The target was a deacetylase PdaC domain-containing protein from Sphingomonas, possibly represented here by a single domain. Its binding site lay mainly on a β-sheet, where hydrophobic side chains were flanked by basic ones.

Target sequence: MARDAAEARQEARKGSFPFRAYELQKTWKLVTNTPRFLSLSGNVYSYTGGAHGNPGSFGLVWDKAAKRRVGPKAVFVSDAALQAAVGQAFCDRLNAIRTQRRGEAPGHDGPFDACPKIGELTVLLGSSNRNRINRIGLIADPYVAGPYAEGEYEVTLPVTAAVLRAVKPAYRTAFDVAR

Starting 68-residue minibinder: MKLLLDDKGEYLFEFKDKKEFKKFLKSIKKIFKAKGYEVEVNGKKYRITLTPIKDPDDYIIIIDLFPL

The predicted pose of the binder on its target:
Amino acid sequence: MARDAAEARQEARKGSFPFRAYELQKTWKLVTNTPRFLSLSGNVYSYTGGAHGNPGSFGLVWDKAAKRRVGPKAVFVSDAALQAAVGQAFCDRLNAIRTQRRGEAPGHDGPFDACPKIGELTVLLGSSNRNRINRIGLIADPYVAGPYAEGEYEVTLPVTAAVLRAVKPAYRTAFDVAR
Amino acid sequence: MKLLLDDKGEYLFEFKDKKEFKKFLKSIKKIFKAKGYEVEVNGKKYRITLTPIKDPDDYIIIIDLFPL
């Protein structure tokens, strides 16, 4: 690896082709900070040579009561329960964004026509009031809902009564229905 | 300043005071720059990534260690 990078840099100096450095970057953004949960959205970008890097998104939830990290999906009874509560709304919103980016509605049987399921998505816990979680963020990384050139897709949905029922009982008081 | 310990090479620092946040950030940047944003623990090298988050109501610093 180090030898390959040195050789690539030398060839770039000769003007043979563009040089790209190996890198690993991780950055975070605040989603919300409520009395129960600190919720963060992370992005990692790894580059090991080639035309572009490999982006990925992550959620991080800090449970202030338990004083431990909790996966955003782990606050729900199951991925299937969350899927049942938000899957159609997510698909509708995703396809509207696909139509806007592509200039036409998605087809039926092509690659990137189907809607990803919760297991393929990054889940974020959000809030409009910084008191209780009342928004659910869903991110499809590049290559999940579209080709790399279309970038990531992000949808924010309200916590509904159905979403609240999908939340584990231990966490429900930290959530509220969005009105 | 409150350290929220993470067991996966991530360290979260929460600050209630903007002055304390800026002082810590300046100090830790100086230290990491001097180390080339790398650290060795038990014979293993790690790359350090530092993410400061400044929001009107929140002051957070996240430090990530990535194995090399």

On the target, Leu24, Trp28, Leu30, Leu38, Leu40 and Trp62 offered nonpolar surface, while Lys26, Asn33, Arg69 and the loop residue Arg130 offered polar partners. All structures and binding outcomes described here were computational predictions, and none was measured. Each variant was compared with the parent sequence, meaning the best design up to that point.

The first substitution, E10H, replaced a glutamate in the binder's second strand that formed salt bridges with target Lys26 and Arg69 and lay against Trp28. Predicted affinity decreased. The histidine only grazed Lys26 and Trp28, and a new contact between binder Leu5 and target Leu60 apparently did not compensate for the lost polar interactions.

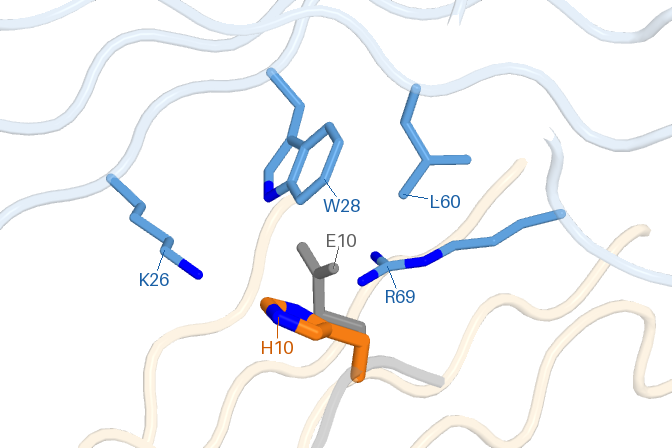
E10H beside target Lys26, Trp28, Leu60 and Arg69, with the old side chain in gray, the new one in orange and target residues in blue. Here and below, any dashes link polar atoms that lie close in one sampled model; some don't hold up in repeat predictions, and the text doesn't count them.

D64W altered a fifth-strand aspartate that paired with target Lys26 and hydrogen-bonded to Trp28. This variant was predicted to bind much more weakly. The tryptophan rested against target Leu24 and Lys26 but reproduced neither polar interaction, and binder Glu10 lost contact with target Trp28. The position seemed to need a compact hydrogen-bond acceptor more than added surface.

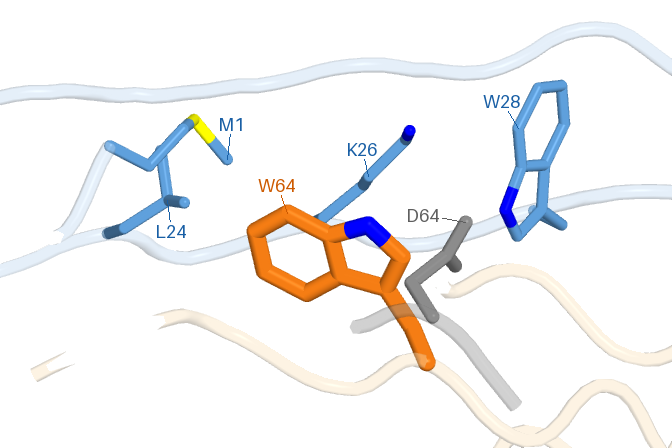
D64W with target Leu24, Lys26 and Trp28.

Further back along that strand, D58N neutralized an aspartate that contacted target Leu30, hydrogen-bonded to Asn33 and formed a salt bridge with Arg130. Predicted affinity was lower. Asparagine retained the Leu30 contact and the hydrogen bond, making the missing salt bridge the likeliest cause.

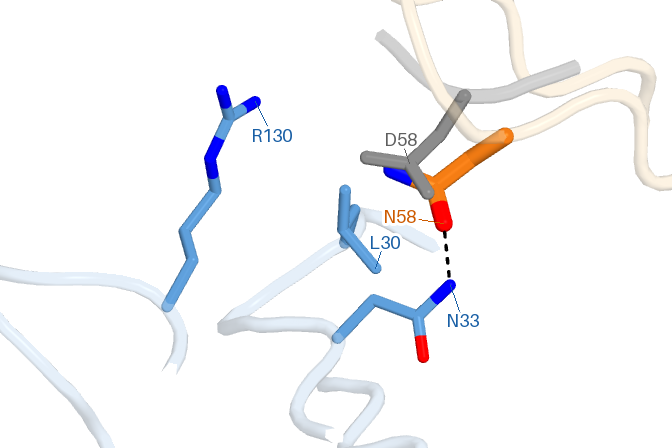
D58N with target Leu30, Asn33 and Arg130.

E10Q exchanged the binder's partner for target Lys26 and Arg69 for its neutral amide. Predicted affinity was essentially unchanged, and the parent sequence was retained. Glutamine hydrogen-bonded to Arg69, which histidine had not done, suggesting that polar reach to this arginine mattered more than charge itself.

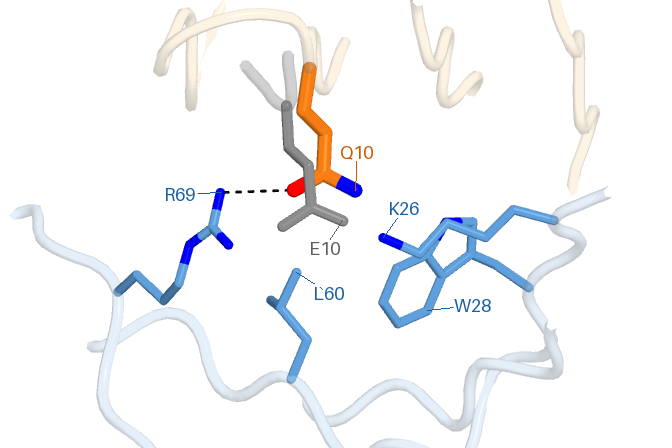
E10Q with target Lys26, Trp28 and Arg69.

E10Q was then combined with L12F, T49D and D55Y. Binder Leu12 had rested on target Leu40, Thr49 had skimmed Leu24 and Lys26, and Asp55 had touched Leu30. Predicted affinity fell sharply, and no reliable binding arrangement emerged. Since E10Q alone was tolerated, the other substitutions or their combination were probably responsible.

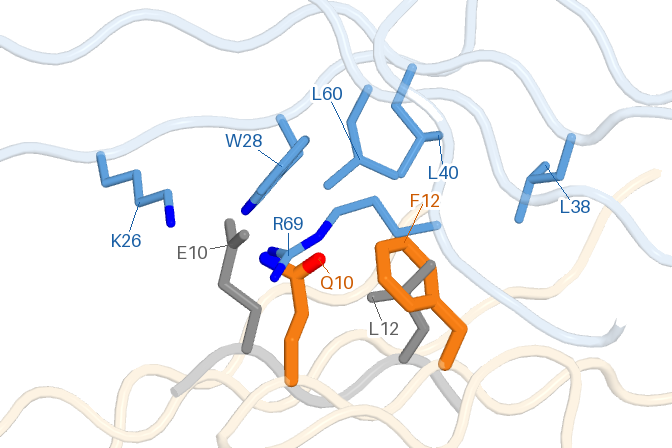
E10Q and L12F with target Lys26, Trp28, Leu38, Leu40 and Arg69.

Another variant carried D57Q, D58E, I60V and F66Y. Binder Asp57 and Asp58 lay near target Arg130, Ile60 met Leu38, and Phe66 covered Leu24 and Lys26. It was far inferior by the predicted score. Tyr66 kept the phenylalanine's contacts, but Glu58 missed the salt bridge despite its charge, and the shorter Val60 scarcely reached target Leu38. Either loss could have contributed.

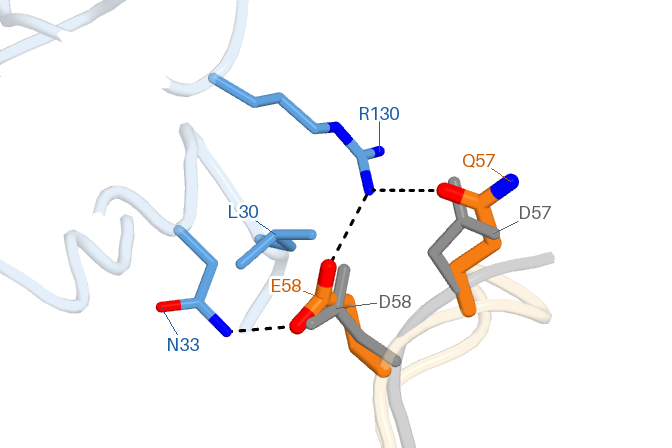
D58E and D57Q with target Leu30, Asn33 and Arg130.

D55S, D57N, I62Q and F66P together changed binder residues facing, respectively, target Leu30, Arg130, Trp28 and the Leu24–Lys26 pair. Predicted affinity was much lower, and the binder could not be placed with confidence. Glutamine may have suited the nonpolar face of Trp28 poorly, and proline, lacking a backbone NH, may have disrupted the binder's strand.

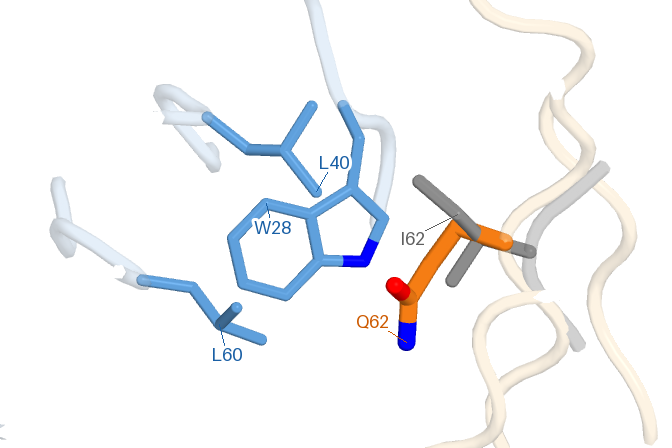
I62Q with target Trp28, Leu40 and Leu60, with the variant superimposed on the parent's pose.

The single substitution D55E lengthened the fourth-strand acid that lay against target Leu30. Predicted affinity increased, and this variant became the parent sequence. Glu55 touched the same leucine, so the contacts did not explain the gain, although an extra methylene might have fitted it better.

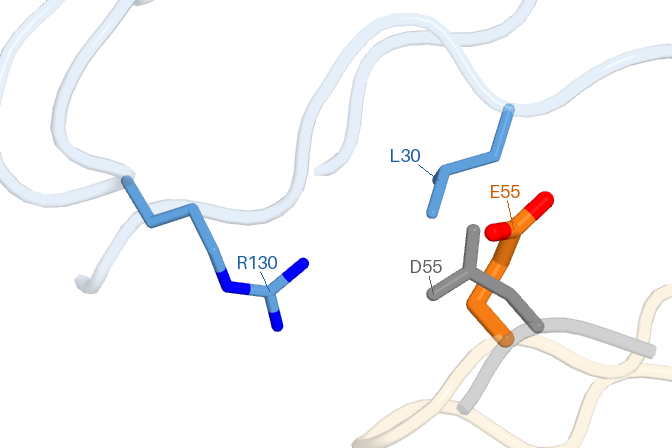
D55E with target Leu30 and Arg130.

I53K, D58G, I60V and F66L came next. Binder Ile53 had lain across target Trp28 and Lys29, and the other positions faced the Leu30–Asn33–Arg130 patch, Leu38 and Leu24. The variant was predicted to bind far more weakly. Val60 and Leu66 maintained their contacts, but Lys53 traded packing for a hydrogen bond to the target Trp28 backbone, and Gly58 gave up nearly everything. Gains elsewhere, including a salt bridge from binder Glu14 to target Lys64, were apparently insufficient.

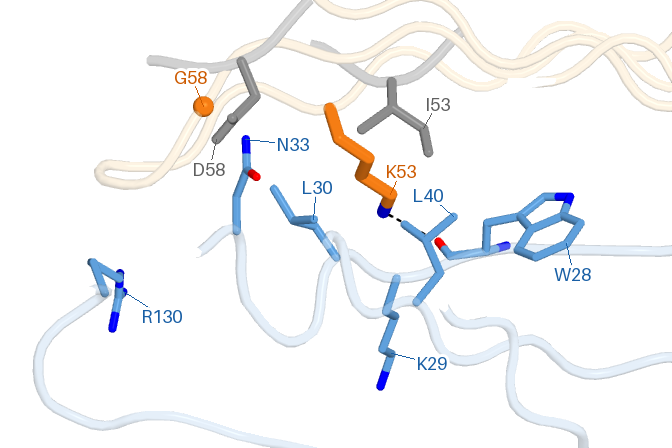
I53K and D58G with target Trp28, Lys29, Leu30, Asn33 and Arg130.

L4M, L12R, T51E and E55D replaced the binder's contacts with target Trp62, Leu40, Trp28 and Leu30, in that order. Predicted affinity fell steeply, leaving no dependable model of the complex. Besides undoing D55E, the variant put charges against nonpolar surface, a plausible penalty because buried charges must shed water.

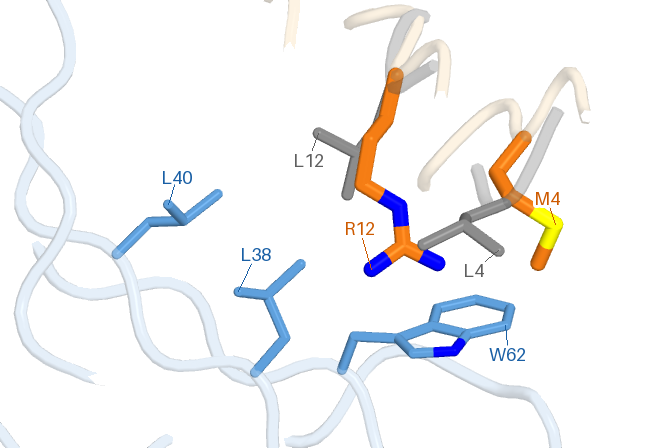
L12R and L4M with target Leu38, Leu40 and Trp62, with the variant overlaid on the parent's pose.

In the variant L12V, E38Y, I62W and F66E, binder Glu38 had no persistent target contact, while the other residues had covered target Leu40, Trp28 and the Leu24–Lys26 pair. Predicted affinity decreased greatly. The new tryptophan reached target Trp28, Leu40 and Leu60, Val12 moved to Leu38, and Glu66 paired with Lys26. However, the binder shifted, separating its Glu10 from target Lys26 and its Ile53 from Trp28. The bulky indole may have displaced it.

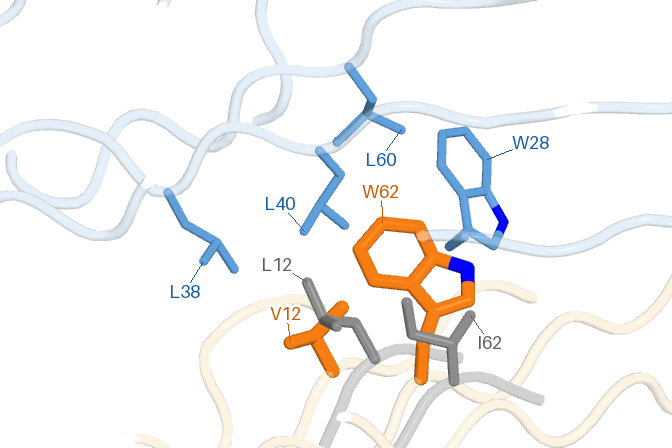
I62W and L12V with target Trp28, Leu38, Leu40 and Leu60.

I62A, tested alone, shortened the binder isoleucine resting on target Trp28. Predicted affinity was lower. Alanine still touched the ring but presumably covered less of it, and binder Leu5 lost contact with target Trp62.

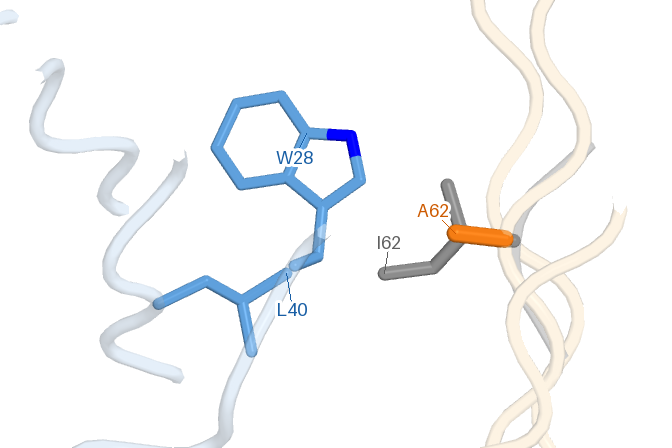
I62A with target Trp28 and Leu40.

L5D, T49F, I62M and P67L were introduced together. Binder Leu5 had contacted target Trp62 and Arg69, Thr49 had brushed Lys26, Ile62 had met Trp28, and Pro67 had no regular partner. The variant was predicted to bind more tightly and became the parent sequence. Phe49 spread across target Leu24, Gln25 and Lys26, Met62 preserved the Trp28 contact, and Asp5 made no steady contact. Binder Leu67 lay close to target Arg9 and Arg13, and the Leu68 backbone hydrogen-bonded to Arg9. The broader aromatic packing was a plausible benefit, though no substitution was isolated.

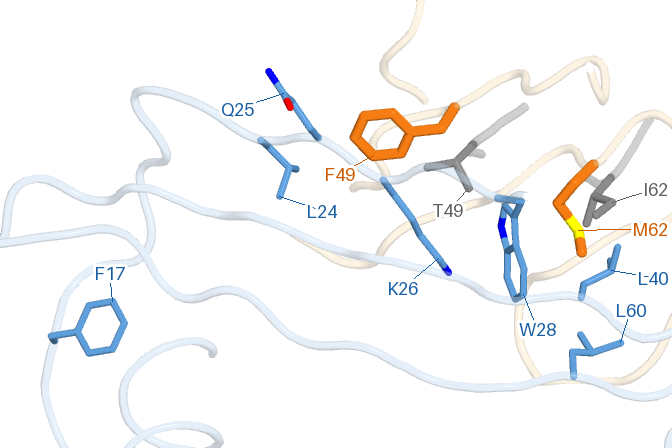
T49F and I62M with target Leu24, Gln25, Lys26 and Trp28.

F49Q, T51I, M62Y and L67E altered that phenylalanine, the binder's Thr51 and Met62 on target Trp28, and its leucine near Arg9. The result was markedly inferior by the predicted score. The binder adopted a different orientation, with Gln49 and Tyr62 hydrogen-bonding to target Asn33 and Ile51 meeting Leu38, Trp62 and Lys64. These contacts seemed a poor exchange for the original packing around Trp28.

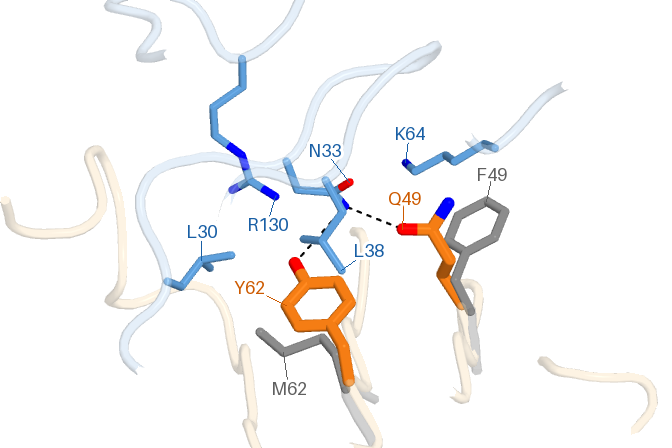
M62Y and F49Q with target Leu30, Asn33, Leu38 and Lys64, with the parent binder superimposed on the new pose.

K8L, F49L, F66V and L67V placed aliphatic residues where binder Lys8 had touched target Arg69, Phe49 had spanned Leu24 to Lys26, Phe66 had covered Leu24 and Val44, and Leu67 had approached Arg9. Predicted affinity held about level, and the parent sequence stayed. Leu49 kept only target Lys26 and Val66 only Leu24, but Leu8 found Lys14 and binder Ile53 gained Leu40, perhaps offsetting the losses. Neither aromatic ring appeared indispensable in this combination.

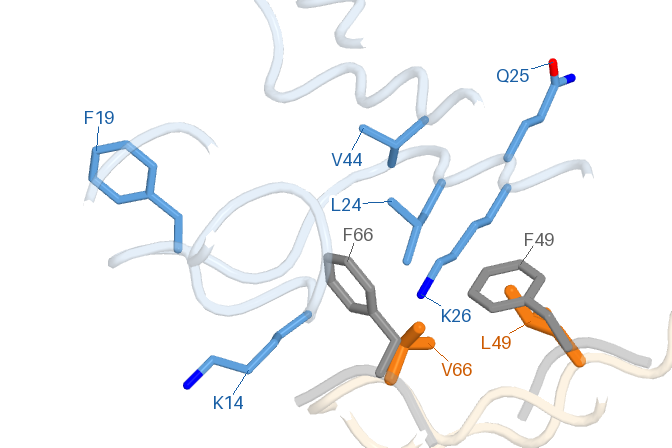
F66V and F49L with target Leu24, Gln25, Lys26 and Val44.

D7E, K8N, P56E and D58T followed. Binder Asp7 and Pro56 lacked stable contacts, Lys8 lay against target Arg69, and Asp58 engaged Leu30, Asn33 and Arg130. Predicted affinity rose, and the variant became the parent sequence. Asn8 hardly touched target Arg69, but Glu7 rested against it and formed a backbone hydrogen bond. Thr58 preserved the Leu30 and Asn33 interactions, while Glu56 took over the Arg130 salt bridge. This handover may explain why losing Asp58 was tolerated here, unlike in earlier variants.

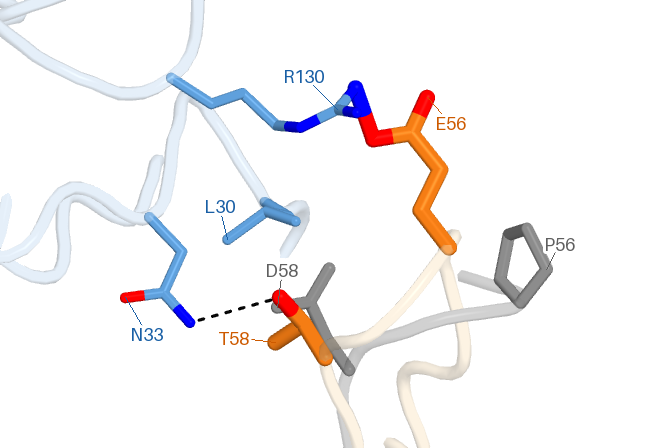
D58T and P56E with target Leu30, Asn33 and Arg130.

E7K, E10Y, E55R and E56A replaced binder glutamates facing target Arg69, Lys26, Leu30 and Arg130. Predicted affinity was far lower, and no trustworthy pose was obtained. Removing acids and adding positive charge probably conflicted with the site's basic rim.

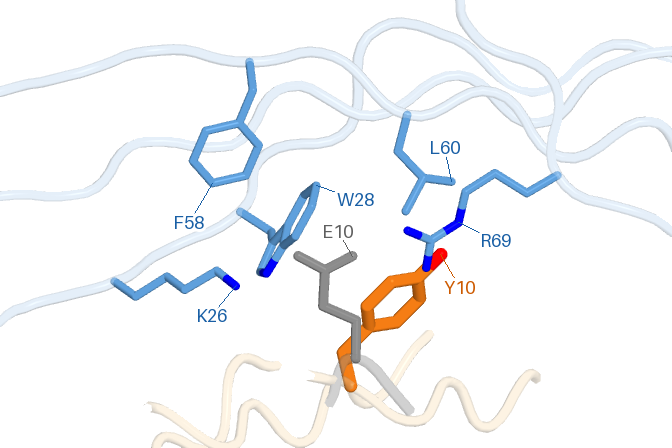
E10Y with target Lys26, Trp28 and Arg69, with the variant placed on the parent's pose.

L4V, E7L, E10D and F49I changed the binder's contacts with target Trp62, Arg69, the Lys26–Arg69 pair and the Leu24–Lys26 stretch, respectively. Predicted affinity decreased substantially. Val4 and Asp10 preserved their interactions, but Leu7 lacked the backbone hydrogen bond and Ile49 only skimmed target Lys26. Binder Asp5 also lost a salt bridge it had by then formed with target Arg69, and Leu12 moved from target Leu40 to Leu38. The cost may have been spread across these changes.

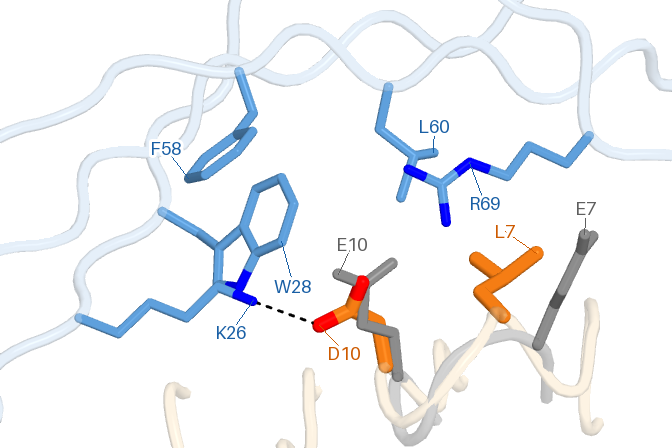
E10D and E7L with target Lys26, Trp28 and Arg69.

The best design overall therefore carried L5D, D7E, K8N, T49F, D55E, P56E, D58T, I62M and P67L. Its interface was modelled with confidence, and its predicted affinity was much higher than that of the starting design.

Final sequence: MKLLDDENGEYLFEFKDKKEFKKFLKSIKKIFKAKGYEVEVNGKKYRIFLTPIKEEDTYIIMIDLFLL

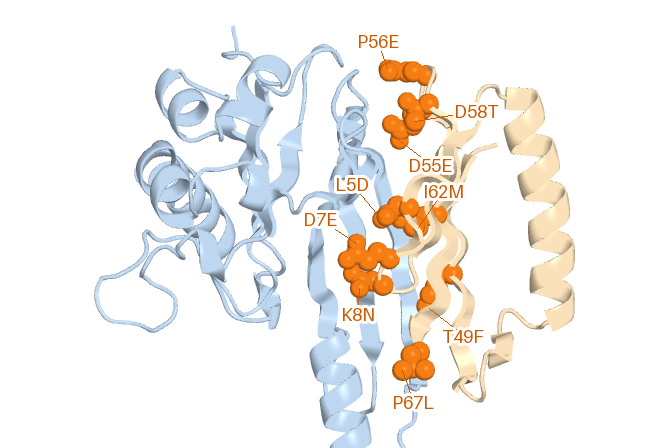
The final complex, with the target in pale blue, the binder in pale orange and side chains differing from the start as orange spheres.

The predictions favored an uncharged core with an acidic border. Binder Thr51, Ile53 and Met62 covered target Trp28, Leu12 and Ile60 met Leu38 or Leu40, and Leu4 met Trp62. Hydrophobic residues at binder positions 49 and 66 suited the edge around target Leu24, and glutamate was preferred to aspartate at position 55, beside target Leu30. At the border, binder Asp64 engaged target Lys26 and Trp28, while Asp5, Glu7 and Glu10 gathered around Arg69, with glutamine tolerated at position 10. Target Arg130 was best served by a well-placed acid at binder position 56 or 58, with residue 58 also hydrogen-bonding to target Asn33. The predictions disfavored alanine at binder position 62, histidine at 10 and tryptophan at 64, as well as combinations that put large aromatics at 62, charges in the core or positive residues against the basic rim.